Scientist: The problem with this site is that grease and charge sit side by side. The target is a hemerythrin from Desulfobulbaceae, and the patch in question is mostly helical. M134 and I141 offer an oily strip with P77 nearby, but K130, D129, E84 and R142 crowd around it, and a loop at G70, V71 and R72 borders one end. A binder has to cover the oily part without stranding any charges. The sequence may be one domain of the full protein.
Target: MGAIDELNAEHQAIEQMLRVLRVLGHRLRLGAAVPPAHVDSMMEFLDVFVDRCHHAKEEEHLFPALAAVGVRDRGGPLEALRNERQRGRELVGQLRAGLAKRATDPLGGGLAFAAAAEEYQGLMLLHMDKESGMLFAAADIRLSKETDRELSAAFARLEHERIGDGVHQRLHAAFDQMCTLYLS

Colleague: The starting binder is a 72-residue minibinder that lays its second helix along that patch, with the end of its first helix and a short loop reaching I141 and R142.
Starting binder: MSERDRLLEEFLRAVREKAAAIREEFKRTGDLDKFMEEMMELAGKREEFFRILREAGGDFSNLRDYVRRFKE

Backbone model:
Amino acid sequence: MGAIDELNAEHQAIEQMLRVLRVLGHRLRLGAAVPPAHVDSMMEFLDVFVDRCHHAKEEEHLFPALAAVGVRDRGGPLEALRNERQRGRELVGQLRAGLAKRATDPLGGGLAFAAAAEEYQGLMLLHMDKESGMLFAAADIRLSKETDRELSAAFARLEHERIGDGVHQRLHAAFDQMCTLYLS
Amino acid sequence: MSERDRLLEEFLRAVREKAAAIREEFKRTGDLDKFMEEMMELAGKREEFFRILREAGGDFSNLRDYVRRFKE
């Protein structure tokens, strides 16, 4: 299913960048030099690629399509996943707070960033595993080829409207660069 | 291979086997609610495994017992 294959590819990218995030956290905790541009690119990836694009594709298009074929919207897995995303946004806020704290307390800010990074990585890896095992599996079995085409078209429109081609290209370049630099 | 790594591999293999069985039952019955319930339960067991692993501190007896019970 093309739409699910797209979301799976995005999960792989997120997993790699979560490994980068942990390395950045370790370096900042130890007071090691990290180019500010790399931290900025990571924060943009978490805000734009993950939350504004990937999760939006799922919540605005995939979840309704699954609800239409019987996946419970309230009191079930879709609600549980939405709650986890809210926690994820809170943790991204803690990453930013740690970065801001470094201006006056470099060690304390680095420790706060690293702690939030570890918790965010753990939350998101389990979150994506639930999606793959439950939602993507149900989609592969229950969604028609026509619904797949509609989802793929909706994902493309969302990317264009919410991100734009310049930002998308920048995120891909940052992904390639940072994975090469930090995951060797 | 360390005991930690052996237990992790053993657990993940068992998770994959249980997940595959749950998916095959879903294909056969079409019972979406049961499928979702069982997969959420499996996810909870996975979360519990990693919690025990984090708390182990080099003593894997509790993790070993958990993996044994999980496979039963």
């Amino acid at each position: 299913m093309g739409a699910i294959d797209e979301l799976n590819a995005e999960h792989q990218a997120i997993e790699q960048m979560l490994r980068v995030l942990r390395v950045l956290g370790h370096r900042l905790r130890l007071g090691a030099a990290v180019p500010p541009a790399h931290v900025d690119s990571m924060m943009e990836f978490l805000d734009v690629f993950v939350d504004r694009c990937h999760h939006a594709k799922e919540e605005e298009h995939l979840f309704p399509a699954l609800a239409a074929v019987g996946v419970r919207d309230r009191g079930g897995p879709l609600e549980a996943l939405r709650n986890e995303r809210q926690r994820g946004r809170e943790l991204v806020g803690q990453l930013r707070a740690g970065l801001a704290k470094r201006a006056t307390d470099p060690l304390g800010g680095g420790l706060a960033f690293a702690a939030a990074a570890e918790e965010y990585q753990g939350l998101m890896l389990l979150h994506m595993d639930k999606e793959s095992g439950m939602l993507f599996a149900a989609a592969d079995i229950r969604l028609s080829k026509e619904t797949d085409r509609e989802l793929s078209a909706a994902f493309a429109r969302l990317e264009h409207e919410r991100i734009g081609d310049g930002v998308h290209q920048r995120l891909h370049a940052a992904f390639d660069q940072m994975c090469t630099l930090y995951l060797s | 291979m360390s005991e930690r790594d052996r237990l992790l591999e053993e657990f993940l293999r068992a998770v994959r086997e249980k997940a595959a069985a749950i998916r095959e039952e879903f294909k056969r019955t079409g019972d979406l609610d049961k499928f979702m319930e069982e997969m959420m339960e499996l996810a909870g067991k996975r979360e519990e495994f990693f919690r025990i692993l984090r708390e182990a501190g080099g003593d894997f007896s509790n993790l070993r017992d958990y993996v044994r019970r999980f496979k039963e």
Every structure we discuss is computed, and each change in binding is a prediction, not a measurement.

Scientist: The first candidate is D33K+M39F+E47L, all on the binder's helix 2. D33 only grazes the target's G70 and R72, M39 lies against G133 and M134, and E47 covers L126 and forms a salt bridge with K130, though it also sits near the like-charged E84. How would these edits change the interaction with the target?

Colleague: They are predicted to weaken it, so the starting design remains the running best. F39 keeps the contacts with G133 and M134, L47 still covers L126, and K33 finds no lasting partner. The likely cost is charge: L47 cannot pair with K130, and K33 brings a positive charge near the target's R72. The three edits came together, so none can be blamed alone.

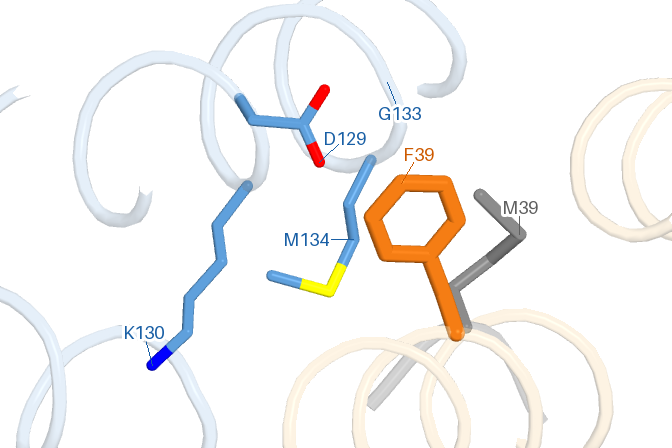
Close-up of M39F, with the old side chain in gray, the new one in orange and the target's D129, K130, G133 and M134 in blue. Throughout, dashed lines are the polar contacts of just the one model drawn; the discussion ignores those that don't recur across predictions.

Scientist: Next is F26M+G30D+R46F. F26, on helix 1, rests on the target's I141 and R142. G30, in the loop, hydrogen-bonds to R142 through its own backbone. R46, on helix 2, covers L126 and D129 and forms a salt bridge with D129. Would this variant bind the target less well than the running best?

Colleague: Yes, less well, by prediction. M26 keeps I141 but loses R142, D30 gains a salt bridge with R142, and F46 spreads over L125, L126 and D129. One plausible cost is that F46 leaves the target's D129 without its charged partner. That is only one of three changes, and the trio can't be separated.

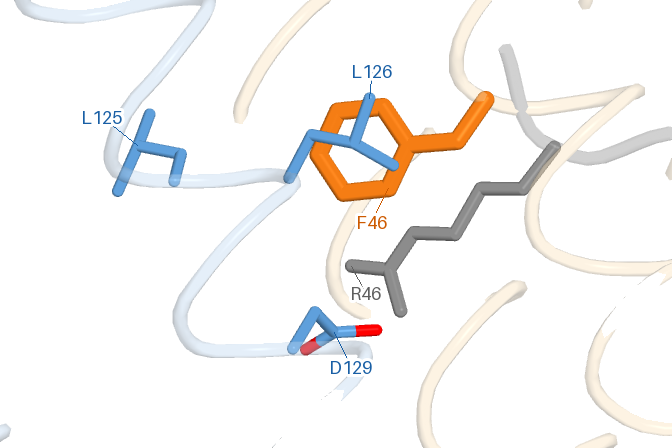
Close-up of R46F, with the target's L125, L126 and D129.

Scientist: Now a single edit, M40L. M40 sits on helix 2 and covers the target's P77 and M134. Does the M40L variant represent an improvement in binding to the target?

Colleague: No, a regression, according to the model. L40 still meets M134 but no longer reaches P77. Both side chains are oily, so the likely difference is shape: leucine is shorter than methionine and covers less of this surface.

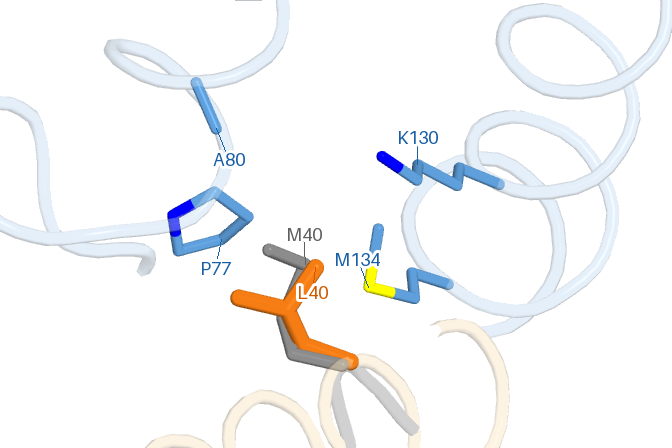
Close-up of M40L, with the target's P77, A80, K130 and M134.

Scientist: Then R46K, still against the starting design. R46 covers L126 and D129 and pairs its charge with D129. Would the binder bind better or worse after R46K?

Colleague: Better, the model predicts, so R46K is carried forward into a new running best. K46 keeps the salt bridge with D129 but loses the steady contact with L126. The positive charge is preserved, which fits, but the contacts don't explain why lysine should beat arginine.

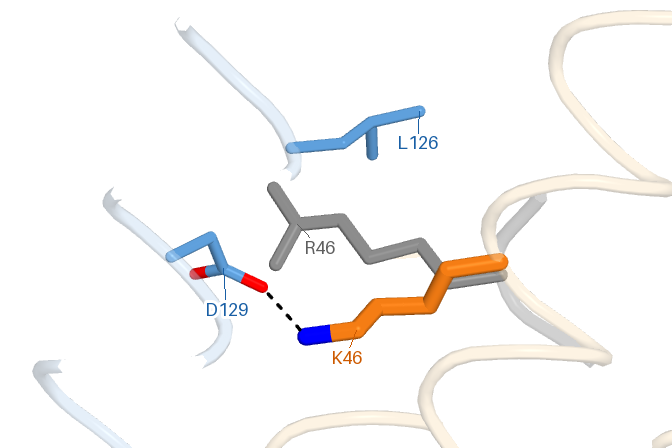
Close-up of R46K, with the target's L126 and D129.

Scientist: With K46 in place, take S61T, on helix 3. S61 has no lasting contact with the target. How would that edit change the interaction?

Colleague: It likely wouldn't change it; the prediction is about level, and S61 stays. T61 doesn't touch the target either. A small polar residue replaces another, away from the interface, so there is little reason to expect a shift.

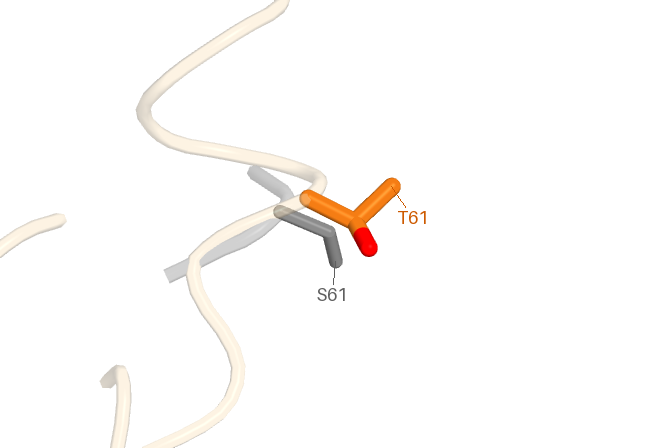
Close-up of S61T, where no target residue is close enough to be drawn.

Scientist: Back to helix 1 with F26E. F26 covers I141 and R142, and R142 is positively charged. Would the F26E variant bind the target less well than the running best?

Colleague: Yes, it is predicted to bind less well, even though E26 does form a salt bridge with R142 and keeps some contact with I141. Neighbors shift too: the binder's F35 trades M134 for I141, and L32 trades G70 for A138. The inference is that a charged side chain is a poor substitute for an aromatic ring against oily I141, and the new salt bridge doesn't make up for it.

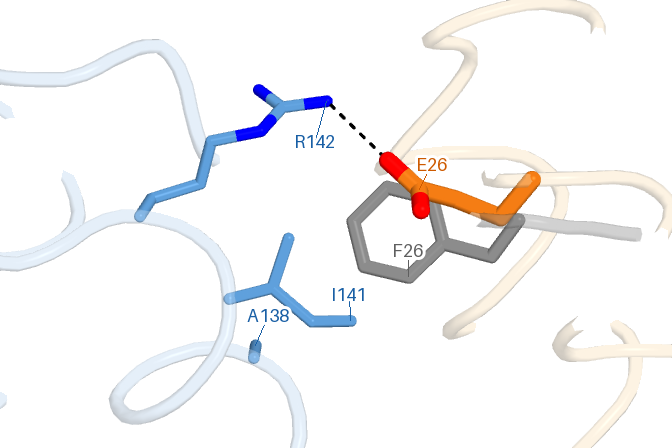
Close-up of F26E, with the target's A138, I141 and R142.

Scientist: What about F26Y+M36F+K46Y? F26 has the contacts we just described, M36 on helix 2 covers V71, P77 and M134, and K46 holds its salt bridge with D129. Does this variant represent an improvement in binding to the target?

Colleague: No, a regression, as predicted. The binder also settles in a different pose, so position-by-position comparison is loose. Y26 now lies against G133, F36 against P77, A80 and M134, and Y46 against E119, G122, L123 and L126, with hydrogen bonds to the backbone of the first three. K46Y gives up the charge that paired with D129, which may contribute, but the three edits can't be told apart.

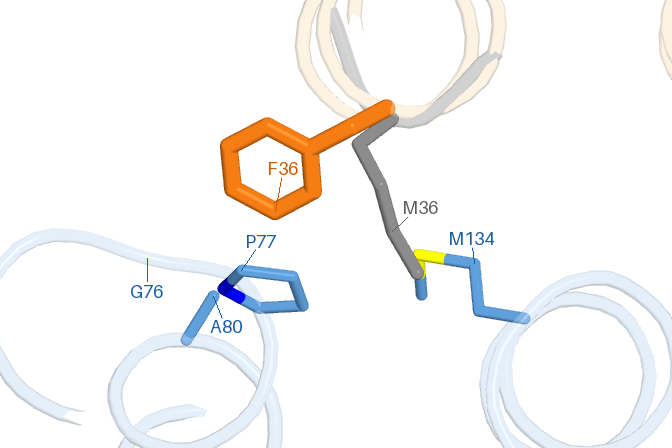
Close-up of M36F, with the old binder laid onto the new pose and the target's G76, P77, A80 and M134.

Scientist: The running best still differs from the start only by R46K. On it, try D33N. D33 sits near the start of helix 2 and makes only slight contact with G70 and R72. Would the binder bind better or worse after D33N?

Colleague: Neither; the predicted binding is similar, and D33 is kept. N33 hydrogen-bonds to the backbone of G70 and R72 and covers V71 and R72. Elsewhere, F35 loses M134 and L32 swaps G70 for A138. Perhaps the new polar contacts roughly offset the loss of a negative charge beside the target's R72.

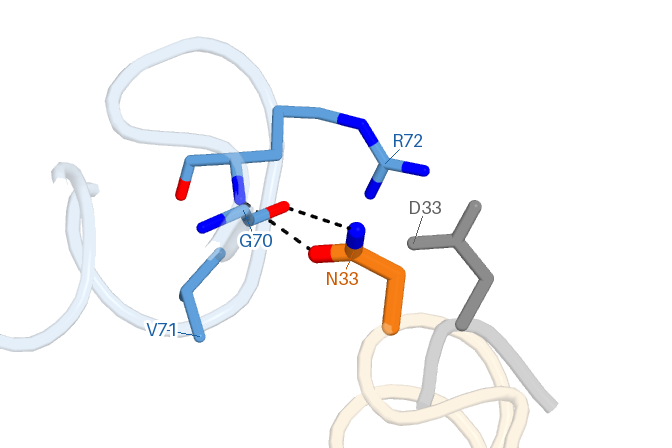
Close-up of D33N, with the target's G70, V71 and R72.

Scientist: E47Q isolates the charge at 47. E47 covers L126 and forms a salt bridge with K130, with E84 uncomfortably near. How would E47Q change the interaction with the target?

Colleague: It would weaken it, by prediction. Q47 makes only glancing contact with L126 and K130, and the binder's L32 loses R142. Glutamine is about the same size as glutamate but uncharged, so the likely loss is the attraction to K130, which seems to outweigh any relief from E84.

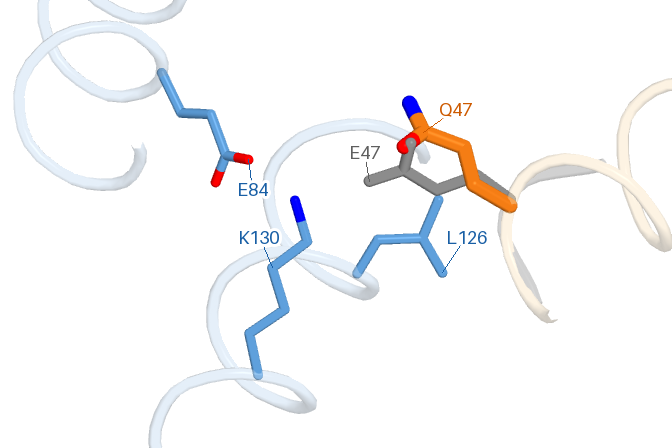
Close-up of E47Q, with the target's E84, L126 and K130.

Scientist: In the loop, consider G30Q. G30 has no side chain, and its backbone bonds to R142. Would the G30Q variant bind the target less well than the running best?

Colleague: Yes, less well, the model suggests. Yet Q30 keeps the same backbone hydrogen bond to R142, so the listed contacts don't account for the drop. Glutamine does add bulk where there was none, but whether that is the cause remains open.

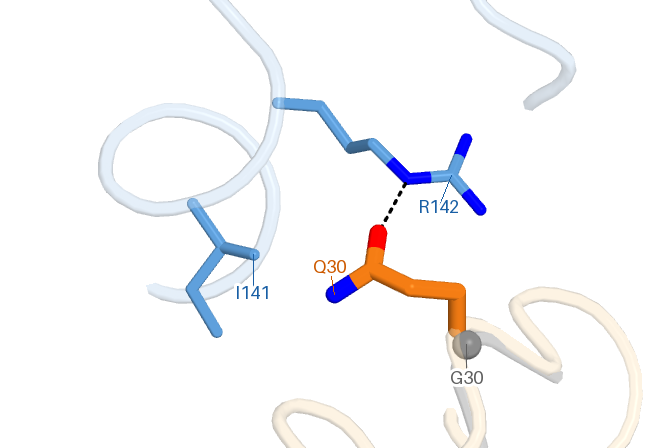
Close-up of G30Q, with the target's I141 and R142.

Scientist: N33 came out level, so what about one more carbon, D33Q? The starting point is the same D33, lightly touching G70 and R72. Does the D33Q variant represent an improvement in binding to the target?

Colleague: No, a regression in the predictions. Q33 lies on R72 and hydrogen-bonds to its backbone, but doesn't make the bond to G70 that N33 made. Like asparagine it lacks the charge, and it is longer; that extra length may be what suits this spot less well.

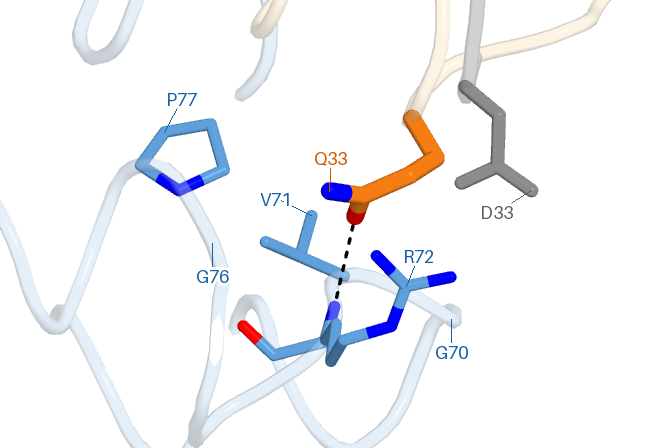
Close-up of D33Q, with the target's G70, V71, R72, G76 and P77.

Scientist: F26L keeps position 26 oily but removes the ring. F26 covers I141 and R142. Would the binder bind better or worse after F26L?

Colleague: Much worse, apparently; this is a large predicted drop. L26 still touches I141 but has lost R142. Leucine is smaller and has no aromatic ring, so being oily is probably not enough here.

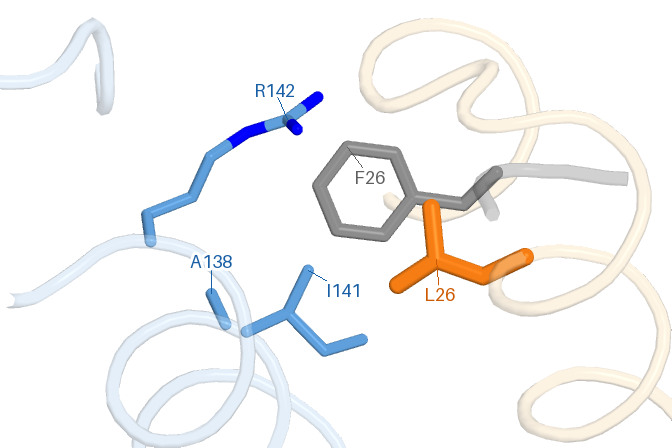
Close-up of F26L, with the target's A138, I141 and R142.

Scientist: Going the other way in size, L32W. L32, on helix 2, covers G70, V71 and R142. How would L32W change the interaction with the target?

Colleague: It would weaken it greatly, by prediction. W32 does make contacts of its own, with V71, R72 and A138 and a hydrogen bond to the backbone of R72. But G30 loses its backbone bond to R142, and M36 loses V71. Tryptophan is much bulkier than leucine, and it probably disturbs its neighbors more than it contributes.

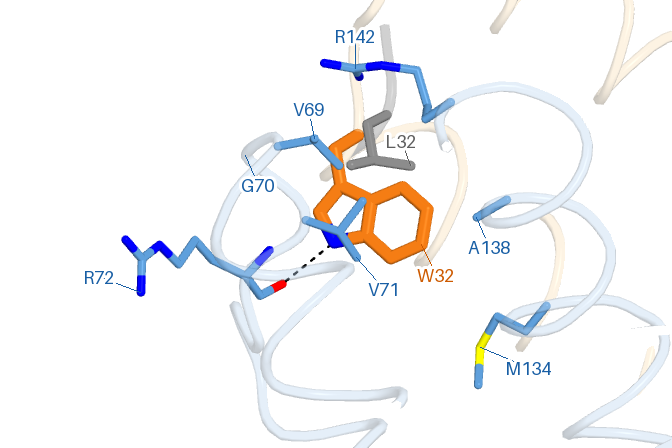
Close-up of L32W, with the target's V69, G70, V71, R72, M134, A138 and R142.

Scientist: The next candidate is M36Q+E37D+R68E. M36 covers V71, P77 and M134. E37, also on helix 2, and R68, on helix 3, have no lasting target contacts. Would this variant bind the target less well than the running best?

Colleague: No, it is predicted to bind better, and all three edits are carried forward. Q36 covers V71 and R72 and hydrogen-bonds to the backbone of G70 and R72, while D37 forms a salt bridge with R72. E68 still touches nothing on the target, and A43 loses its contact with K130. Polar and negative side chains plausibly suit this polar, positively charged edge, but the gain belongs to the set.

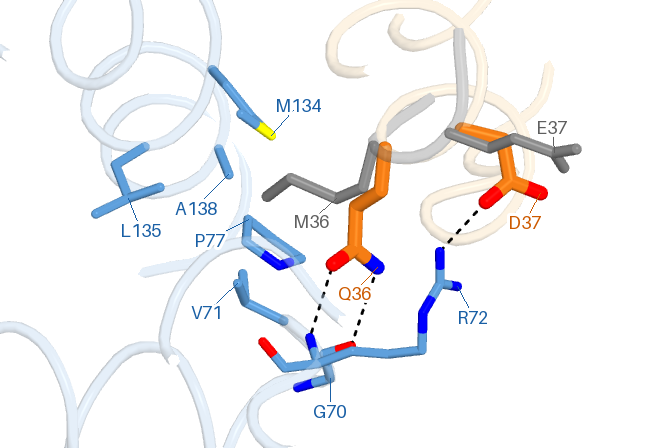
Close-up of M36Q and E37D, with the target's G70, V71, R72, P77, M134, L135 and A138.

Scientist: On that new running best, M39Y. M39 covers G133 and M134, and phenylalanine has appeared here only alongside other edits. Does the M39Y variant represent an improvement in binding to the target?

Colleague: Yes, a predicted improvement, and Y39 is carried forward. It meets the same two residues, G133 and M134. Around it, Q36 gains P77, A43 regains K130 and K46 regains L126. A larger, aromatic side chain may fill this part of the interface better than methionine does.

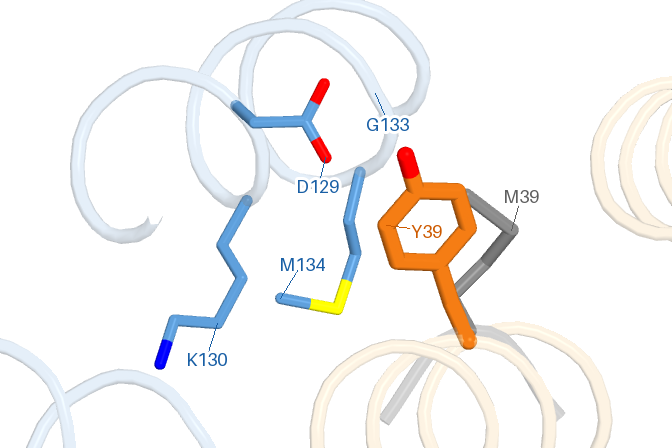
Close-up of M39Y, with the target's D129, K130, G133 and M134.

Scientist: A43G looks tiny. A43 is on helix 2, and its methyl group rests on K130. Would the binder bind better or worse after A43G?

Colleague: Worse, and by a wide margin, in the predictions. G43 touches nothing steadily, E47 loses both L126 and its salt bridge with K130, and Q36 loses P77. Glycine has no side chain to rest on K130, and it also makes a helix more flexible, which may be why the neighbors suffer.

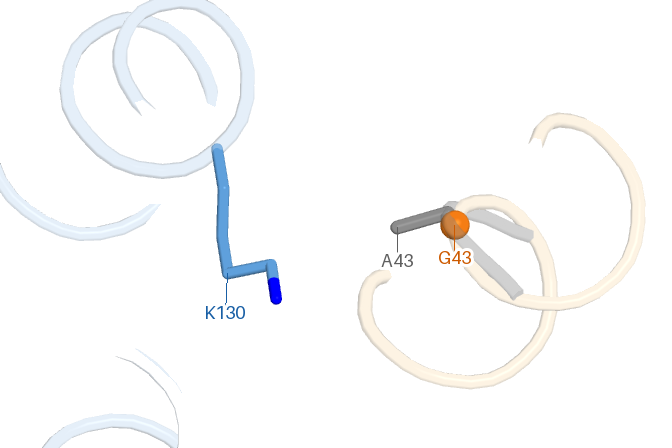
Close-up of A43G, with the target's K130.

Scientist: So A43 stays. Now D59T, in the loop between helices 2 and 3, where D59 makes no lasting target contact. How would D59T change the interaction?

Colleague: It likely wouldn't; the model puts it about level, and D59 is kept. T59 has no contact with the target either. Even removing a charge seems to matter little this far from the interface.

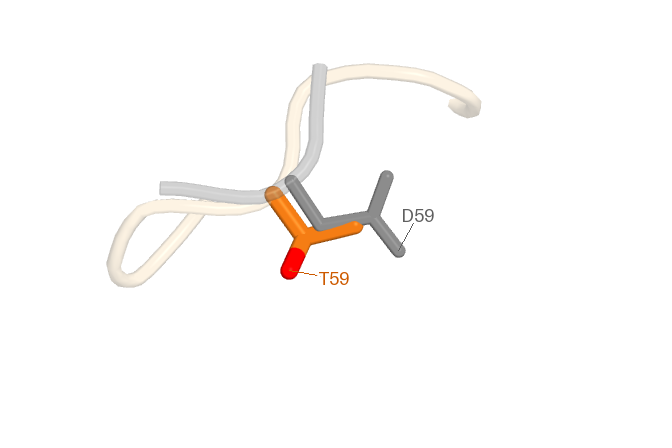
Close-up of D59T, where no target residue is close enough to be drawn.

Scientist: Then D33A+Q36I+M40V. In the running best, D33 forms a salt bridge with R72, Q36 covers R72 and P77 and hydrogen-bonds to the backbone of G70 and R72, and M40 covers P77, K130 and M134. Would this variant bind the target less well than the running best?

Colleague: Yes, less well, by prediction. A33 touches nothing steadily, I36 covers P77 and M134, and V40 just brushes M134. The binder's D37 also loses its salt bridge with R72. The set swaps polar and charged contacts around R72 for oily or small side chains, a likely cost, though the share of each edit is unknown.

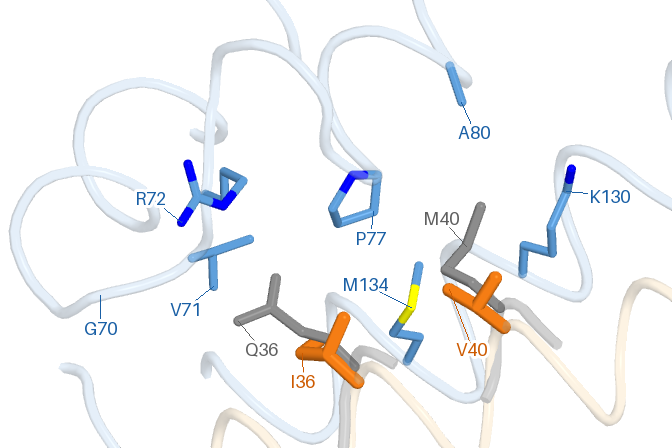
Close-up of Q36I and M40V, with the target's G70, V71, R72, P77, A80, K130 and M134.

Scientist: Which design stands at the end, then?

Colleague: The one carrying R46K, M36Q+E37D+R68E and M39Y, which is predicted to bind far better than the starting design.
Final binder: MSERDRLLEEFLRAVREKAAAIREEFKRTGDLDKFQDEYMELAGKKEEFFRILREAGGDFSNLRDYVERFKE

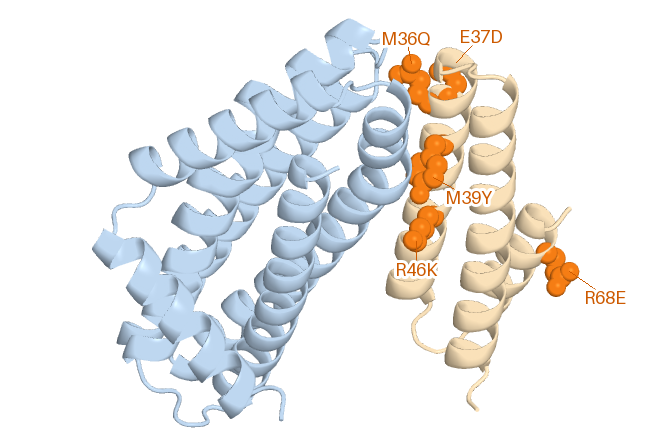
The whole final complex, with the target in pale blue, the binder in pale orange and the side chains that differ from the start as orange spheres.

Scientist: And what does this target want from a binder?

Colleague: The predictions favor a helix that is oily in the middle and charged where the target is charged. Near I141, keep phenylalanine at 26: leucine and glutamate both lose alone, and methionine and tyrosine appear only in losing sets. Over M134 and P77, keep methionine at 40, since leucine alone does worse. At 39, against G133 and M134, tyrosine beats methionine; phenylalanine there was never tested alone.

Scientist: And the charged parts?

Colleague: Match each one. K130 favors glutamate at 47, because glutamine loses the salt bridge and ranks lower. D129 favors a positive residue at 46, lysine over arginine, for reasons the contacts don't show. Around R72, short side chains suit 33, with aspartate and asparagine about level and glutamine worse. Glutamine at 36 with aspartate at 37 looks good there too, but only as part of a set that included R68E.

Scientist: What should be avoided?

Colleague: Crowding and gaps. The predictions favor leucine over tryptophan at 32, glycine over glutamine at 30, and alanine over glycine at 43. Positions 59 and 61, away from the target, look tolerant of the one edit tried at each. Whether any of these designs really binds is still unknown.